Reading side-chain swaps in a minibinder for a cell adhesion protein

The starting design is a 63-residue minibinder that is modelled with its first helix and first strand lying against the target, a neuronal cell adhesion molecule-like protein from Lethenteron reissneri. All structures and outcomes here are computed, and none is measured.

Target sequence: MECEAHGNPTPKFRWSKDGRRFDPNGDPNVKRRGDGSGTFTVDMAAVVAASAESDSEAAEAYVGVYRCSAENQDGTTLTPNITVRLARAPLWPREQLEPVMATEGLPAVLRCRPPQGFPPPIVFWMDGSIERVQLNGRVSQGLDGDLFFANVLLSDGDDYVCYAHFPHAGTIQKQPLTLTVQPRGRGAEWTCR

Starting binder: MDFENMSDEELQKLFKKAVKTVKELTGSDDFPDEEPLILYNKNGKPVMKLKYDKDGKLLAEKI

Here is the predicted structure of the unmutated complex.
């Protein structure tokens, strides 16, 4: 976090985080440049090492929008907003995914269940052609991002991918989930090829 | 979709559409080098990575 200004007399430096006063001196993981500038650095390696099981949780304490002001009797200079974000979105655990079997005219659910993060992710689905799944009265999305079909059509059969967009971290995707739709009244029928 | 046999032109249209969709839903441009769009075949195997290069051009890499 660089905050340097030159003036006569030497400016007074103040930091804010998310619109609130922030004191770099209150954090042992923060190193100040001892030259009268407002510049400080965060030792992210030390932060991560102190929280071996939850690197993203430890790093989240430093996420936010920072701003510095340098003030003397002649005026105030502000830095642009400095956004600190996670380097990566949370890891989506790999699991063995089986096709979802559905019968024409009956309901079906495709589970998303993205990893937890803060802020909570924006969840959306794309089909096998990388087209956004359109939501309507028949096809809806639940609170956890699960995709609900009130009654499946044969044309609903496809590969679907759930995506989770974490603000300040990025967009991650689940492994594809196949929806297989069987015709009504046939039970378990094998299709050649 | 048979992504492995798509032309560069088809992949560009696909990727631009995906980026536009993400931007409309999230307000953010996505698919940087670190987090590419991954395309899968019918067997659930990853087969392609789509991302922007340093100059903002599509880079399509086979897996």
């Amino acid at each position: 976090m660089e905050c340097e200004a030159h003036g006569n007399p030497t400016p007074k430096f103040r930091w804010s985080k998310d619109g609130r006063r922030f004191d770099p001196n209150g954090d042992p993981n923060v190193k100040r440049r001892g030259d009268g500038s407002g510049t400080f650095t965060v030792d992210m390696a030390a932060v991560v090492a102190a929280s071996a099981e939850s690197d993203s949780e430890a790093a989240e304490a430093y996420v936010g929008v920072y701003r510095c002001s340098a003030e003397n009797q002649d005026g105030t200079t502000l830095t642009p907003n400095i956004t600190v974000r996670l380097a990566r979105a949370p890891l989506w655990p790999r699991e063995q995914l089986e096709p979802v079997m559905a019968t024409e005219g009956l309901p079906a659910v495709l589970r998303c269940r993205p990893p937890q993060g803060f802020p909570p992710p924006i969840v959306f689905w794309m089909d096998g052609s990388i087209e956004r799944v359109q939501l309507n009265g028949r096809v809806s999305q639940g609170l956890d991002g699960d995709l609900f079909f009130a009654n499946v059509l044969l044309s609903d059969g496809d590969d679907y991918v759930c995506y989770a967009h974490f603000p300040h971290a990025g967009t991650i995707q689940k492994q594809p989930l196949t929806l297989t739709v069987q015709p009504r009244g046939r039970g378990a029928e094998w299709t050649c090829r | 979709m048979d992504f492995e046999n798509m032309s560069d032109e088809e992949l560009q249209k696909l990727f631009k559409k995906a980026v536009k969709t993400v931007k409309e839903l999230t307000g953010s441009d996505d698919f940087p080098d670190e987090e590419p769009l991954i395309l899968y075949n019918k067997n659930g195997k990853p087969v392609m990575k789509l991302k922007y290069d340093k100059d903002g051009k599509l880079l399509a890499e086979k897996i």

The binder's helix covers the target's I122, F124, M126 and I130, while the binder's K17 forms a salt bridge with the target's E131. On the strand, the binder's I38 hydrogen-bonds through its backbone to the target's Q173. Every swap below is in the binder, and each trial is compared with the incumbent, the best design so far.

Trial 1. Do T21I, S28T, L39W and Y40M damage binding? Prediction: they do, severely. The variant cannot be placed reliably, so its contacts are unknown. The swaps alter helix residue T21, which rests on the target's M126 and R132, loop residue S28, and two strand residues that meet the target's I130 and P176. No single swap can be blamed, and the starting design stays.

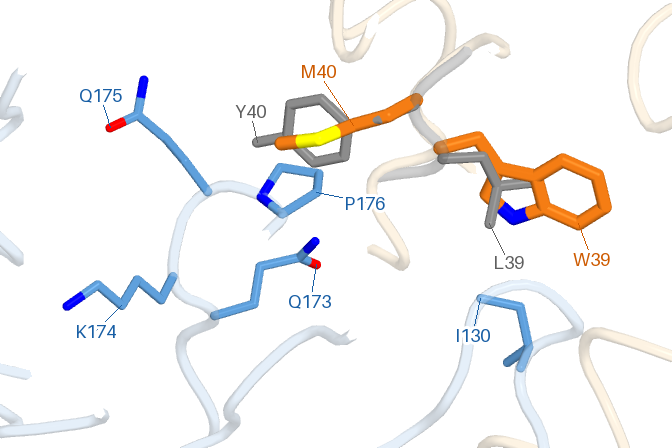
Y40M and L39W laid onto the earlier pose near the target's I130, Q173 and P176, with old side chains gray, new ones orange and target residues blue. Each close-up shows one of several predicted models, with close polar atoms joined by dashes; the description keeps to bonds found in a majority of the models.

Trial 2. Do L25K and D30A strengthen binding? Prediction: no, it gets much weaker. No dependable pose emerges. Lysine brings a positive charge to a helix position facing the target's F124 and positively charged R132. Alanine cannot make the hydrogen bonds that loop residue D30 offers the target's H165 and T171. Either could be costly, and both are dropped.

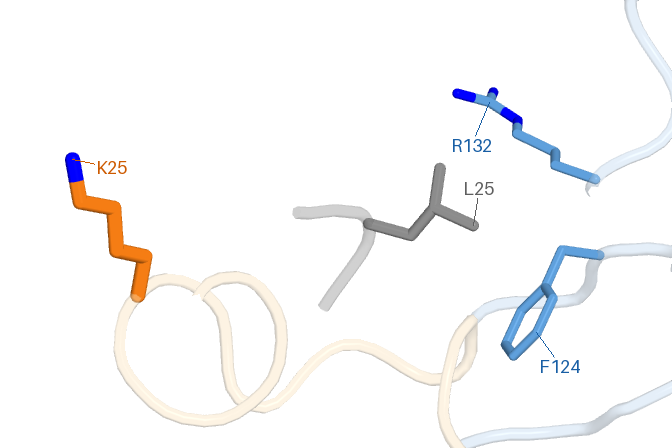
L25K laid onto the earlier pose beside the target's F124 and R132.

Trial 3. Does the variant with L25Q and Y40P bind less well than the incumbent? Prediction: yes, far less well. Its placement is uncertain, and it is discarded. Glutamine puts a polar group where leucine covers the target's F124. Proline removes the ring resting on the target's P176, along with a backbone NH that a strand can use for pairing.

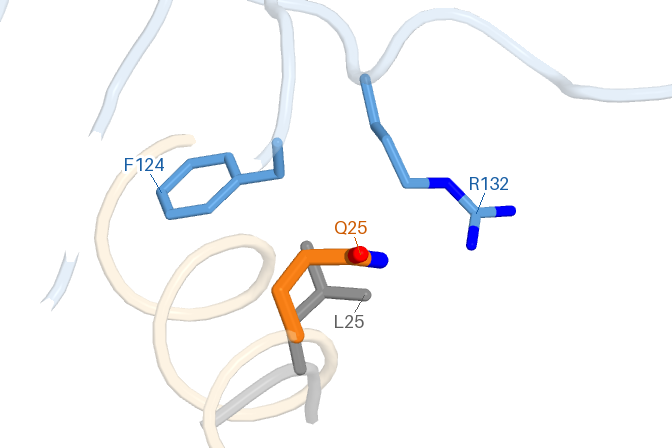
L25Q with the target's F124 and R132.

Trial 4. Is binding harmed by F31Y and E35L? Prediction: it isn't; binding improves. Loop position 35 trades a hydrogen bond to the backbone of the target's A89 for leucine contacts with the target's H168, A169 and G170. Y31 only grazes the target's H165 and T171, where phenylalanine had no lasting contact. The leucine's nonpolar cover is the likelier cause, though it is not tested alone. Both swaps enter the incumbent.

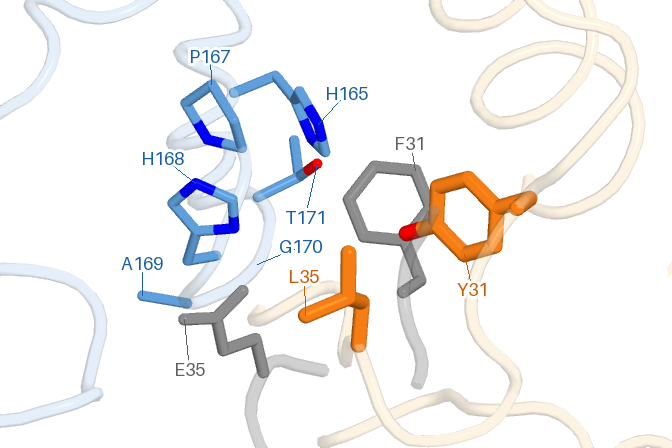
E35L and F31Y, with the old binder laid onto the new pose, near the target's H165 and H168 to T171.

Trial 5. Do K13F, L25F, Y40K and K42I tighten binding? Prediction: no, it weakens greatly. The variant finds no trustworthy pose and is set aside. K13 and K42 have only glancing contacts, but the incumbent's L25 nestles against the target's I122, F124 and R132, and its Y40 lies on the target's W92 and hydrogen-bonds to that residue's backbone. A rigid ring may fit poorly at 25, and lysine gives up the aromatic contact at 40.

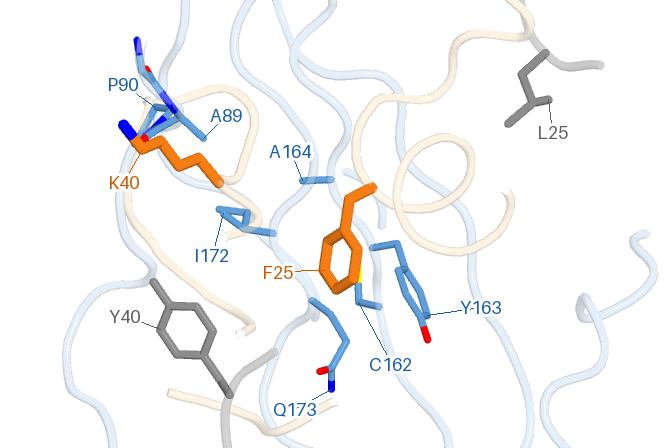
Y40K and L25F laid onto the earlier pose, with target residues including P90, Y163, I172 and Q173.

Trial 6. Does a binder carrying L35A and I38Y fall behind the incumbent? Prediction: yes, it binds much less well. Alanine just brushes the target's G170, giving up most of leucine's reach. Y38 keeps the strand's backbone bonds to the target's T171 and Q173 and its contact with I172, although the binder's Y40 loses its backbone pairing with Q173. Shrinking position 35 is a plausible cause. Neither swap is kept.

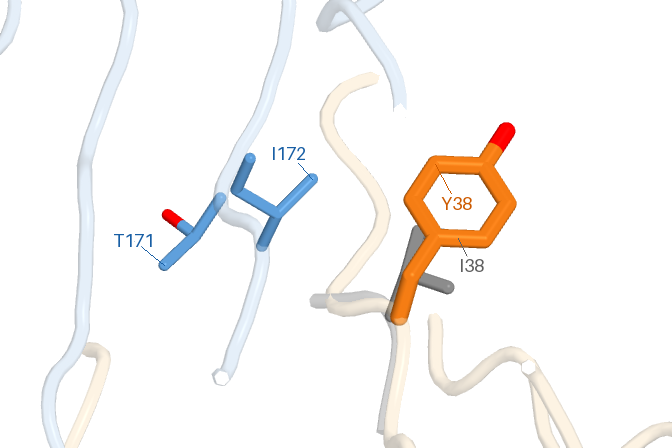
I38Y beside the target's T171 and I172.

Trial 7. Do K17L, L39H, N41I and N43Q damage binding? Prediction: they do, badly. With no reliable pose, only the old contacts offer clues. Leucine cannot maintain the helix's salt bridge to the target's E131, and histidine makes the strand more polar where L39 now leans on the target's Q173. The two loop asparagines have little contact to lose. The incumbent stands.

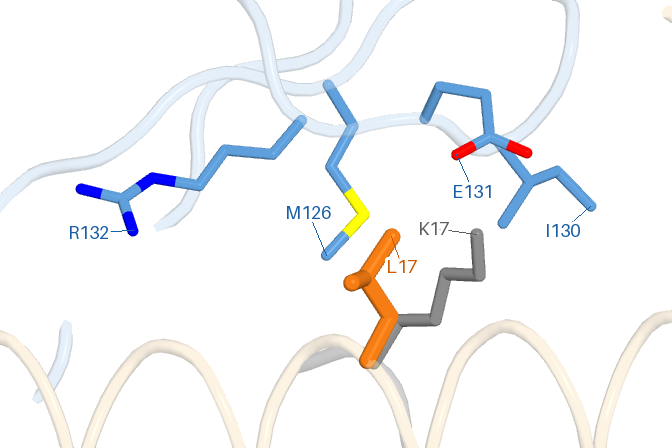
K17L with the target's M126, I130, E131 and R132.

Trial 8. Do Y31T and L39Y strengthen the binder's hold? Prediction: no, binding is much weaker. Position 31 remains marginal, now skimming the target's H168, and Y39 makes less contact with the target's Q173 than leucine does. The binder's Y40 also loses its hydrogen bond to the target's W92, despite new contacts near the binder's N-terminus. A ring at 39 may unsettle the strand. The pair is dropped.

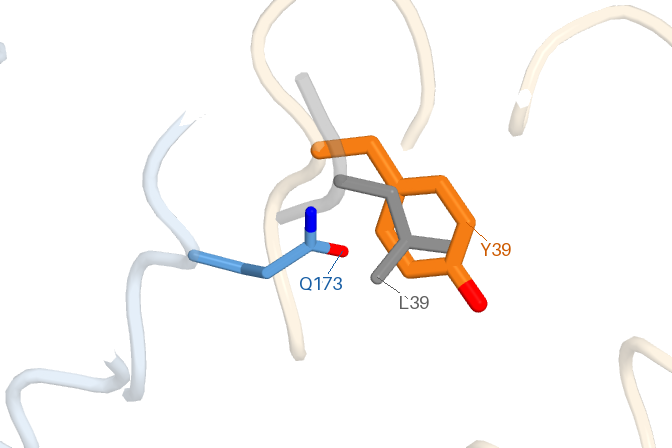
L39Y next to the target's Q173.

Trial 9. Does the variant with T21I and V22G bind less well than the incumbent? Prediction: yes, by a wide margin. I21 adds the target's M126 to threonine's contacts with F124 and R132. G22, however, hardly reaches the target's F124 and leaves H165, and the binder's E24 loses its salt bridge to the target's R132. Glycine probably leaves a gap and loosens the helix. The variant is discarded.

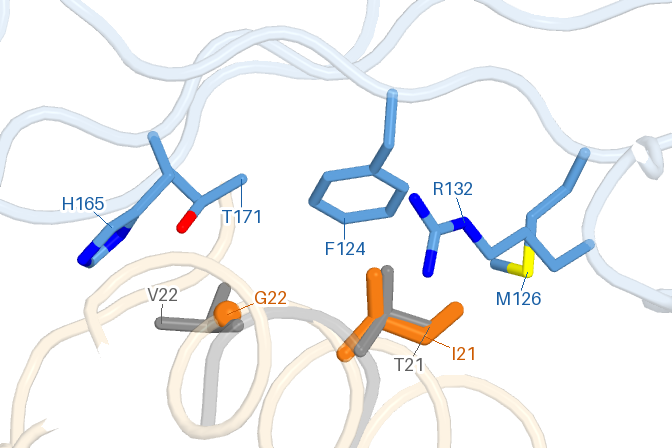
T21I and V22G facing the target's F124, M126, R132 and H165.

Trial 10. Is binding harmed by T21I and K42R? Prediction: it isn't; binding improves. I21 again spans the target's F124, M126 and R132. In the loop, where lysine only skirts the target's Q175 and P176, R42 engages both, forms a salt bridge with the target's D159 and hydrogen-bonds to T178. Arginine's long reach and broad charged tip appear to suit this spot. Both swaps are carried forward and share the credit, which also points to glycine as the trouble in trial 9.

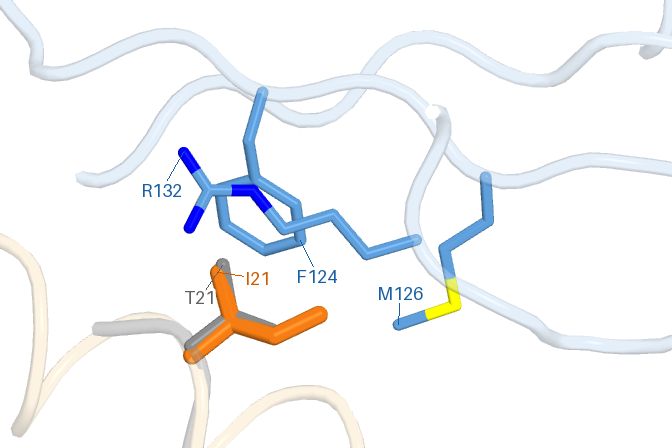
T21I against the target's F124, M126 and R132.

Trial 11. Do L14I, I21H, L35Y and L39F strengthen binding? Prediction: no, it drops sharply. Each new side chain keeps its predecessor's partners, and Y35 adds the target's H165 and a hydrogen bond to the H168 backbone. Elsewhere, the binder's Y40 and R42 lose backbone bonds to the target's Q173 and Q175. Polar histidine at 21 or another ring at 39 may be responsible, but the contacts do not explain so large a loss. None is kept.

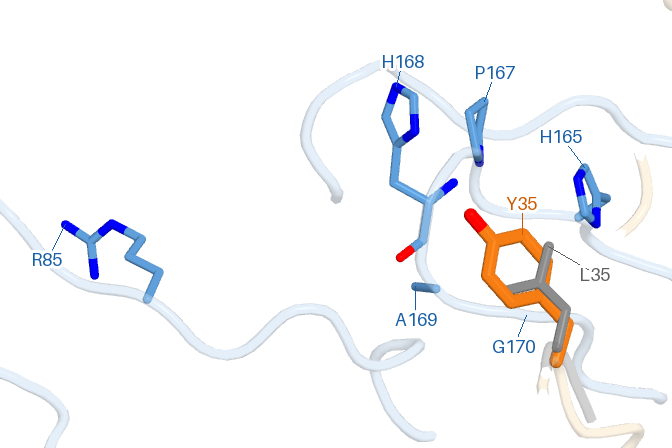
L35Y beside the target's H165 and P167 to G170.

Trial 12. Does a binder with M6L, V19I, V22E and R42E bind less well than the incumbent? Prediction: yes, far less well. It cannot be positioned with any certainty and is set aside. M6 and V19 have little or no target contact. E22, though, puts a charge where valine meets the target's F124, and E42 turns the salt bridge with the target's D159 into a likely repulsion.

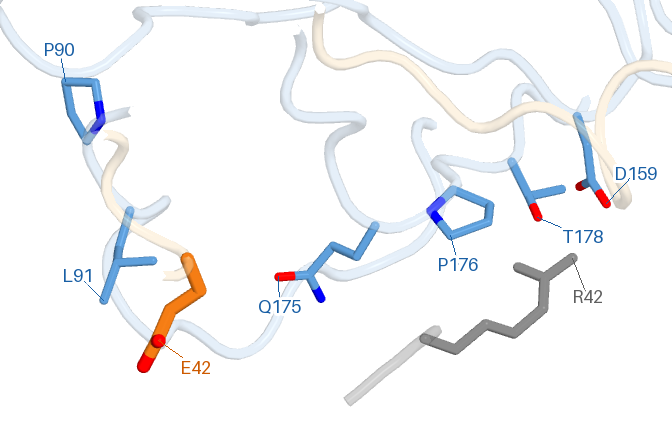
R42E laid onto the earlier pose near the target's D159, Q175, P176 and T178.

Trial 13. Do K13V, I21D, L39S and N41G damage binding? Prediction: they do, heavily. No credible pose is found. K13 and N41 are peripheral, but aspartate sets a charge against the target's nonpolar F124 and M126, and serine removes most of the side chain that meets the target's Q173. Lost nonpolar contact is a reasonable explanation. The incumbent is unchanged.

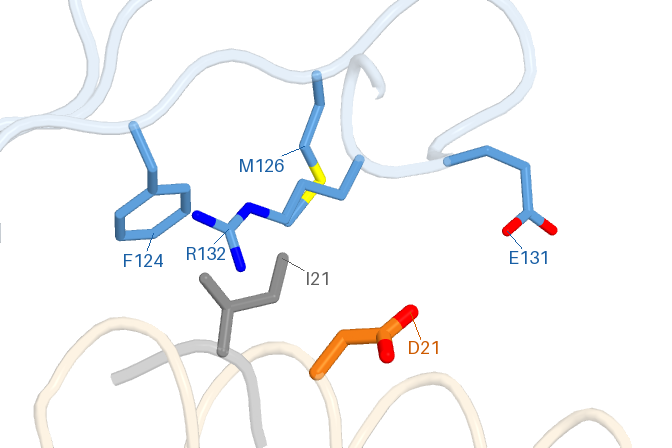
I21D laid onto the earlier pose near the target's F124, M126, E131 and R132.

Trial 14. Do F15M, V22I, E34N and M48Y tighten binding? Prediction: yes, it gets stronger. Only position 22 touches the target consistently. There isoleucine keeps valine's contacts with the target's F124 and H165 and extends to T171, while the binder's F3 and P36 gain contacts with the target's V161 and G170. The extra carbon may fill spare room, although the other swaps could help indirectly. All four join the incumbent.

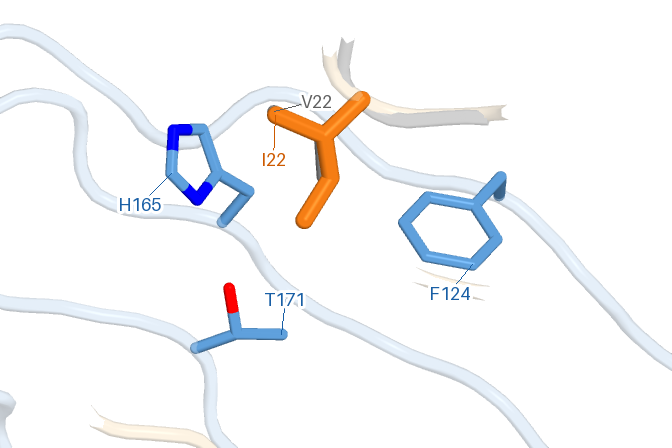
V22I with the target's F124, H165 and T171.

Trial 15. Does the variant with F3L, L14F, L37E and K45R bind less well than the incumbent? Prediction: yes, much less well. The binder shifts on the target. L3 gives up the target's V161 and P176, and E37 hydrogen-bonds to the target's T171 but leaves Y163. F14 keeps leucine's partners, while R45 has no lasting contact. The new polar bonds apparently fail to repay the lost nonpolar cover, and the swaps are dropped.

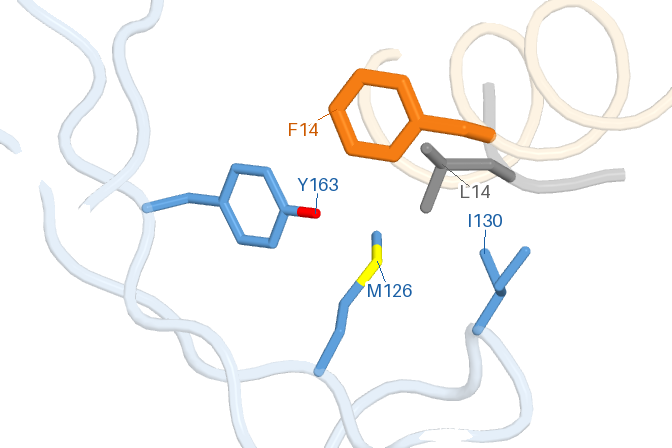
L14F against the target's M126, I130 and Y163.

Trial 16. Is binding harmed by L35W and Y40H? Prediction: it is; binding suffers. W35 reaches the target's H165 and P167 but leaves A169, and the binder's P36 loses the target's G170. H40 still lies on the target's W92, but trades the hydrogen bond to its backbone for one to the backbone of Q173. Tryptophan may be too bulky or histidine too short, and neither is kept.

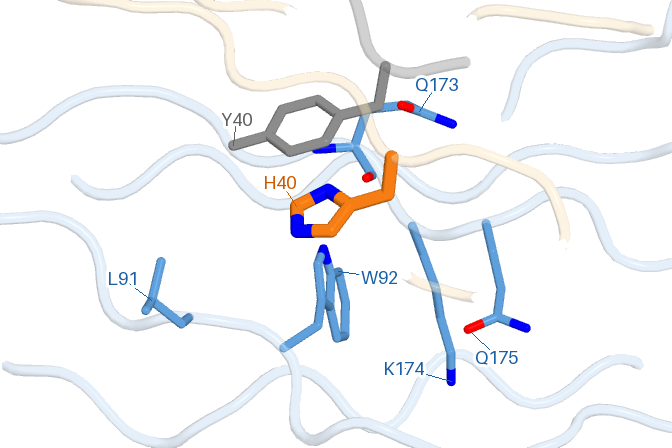
Y40H near the target's W92 and Q173 to Q175.

The best design comes from trial 14 and carries F15M, T21I, V22I, F31Y, E34N, E35L, K42R and M48Y. It is predicted to bind far better than the start, with a confidently modelled interface.

Final binder: MDFENMSDEELQKLMKKAVKIIKELTGSDDYPDNLPLILYNRNGKPVYKLKYDKDGKLLAEKI

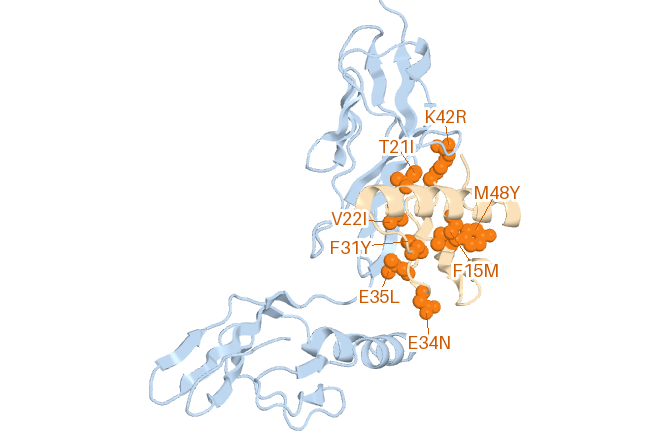
The whole final complex, with the target pale blue, the binder pale orange and side chains that differ from the start as orange spheres.

Since every trial combines swaps, preferences at single positions are inferences. On the binder's helix, the predictions favor branched nonpolar side chains, with L14, I21, I22 and L25 covering the target's I122, F124, M126, I130 and Y163. At the edges, they favor complementary charges: the binder's K17, E24 and R42 opposite the target's E131, R132 and D159.

They also favor a binder strand that pairs through I38 with the backbone of the target's T171 and Q173, flanked by leucines at 37 and 39. The binder's L35 covers the target's H168 to G170, its Y40 meets the target's W92, and its F3 lies over the target's V161 and P176.

The predictions argue against polar or charged side chains at binder positions 21, 22, 25, 37 and 39, glycine at 22, alanine at 35 and an acid at 42. Bigger is not reliably better either: every variant that replaces leucine with a ring at 14, 25, 35 or 39 is predicted to bind less well.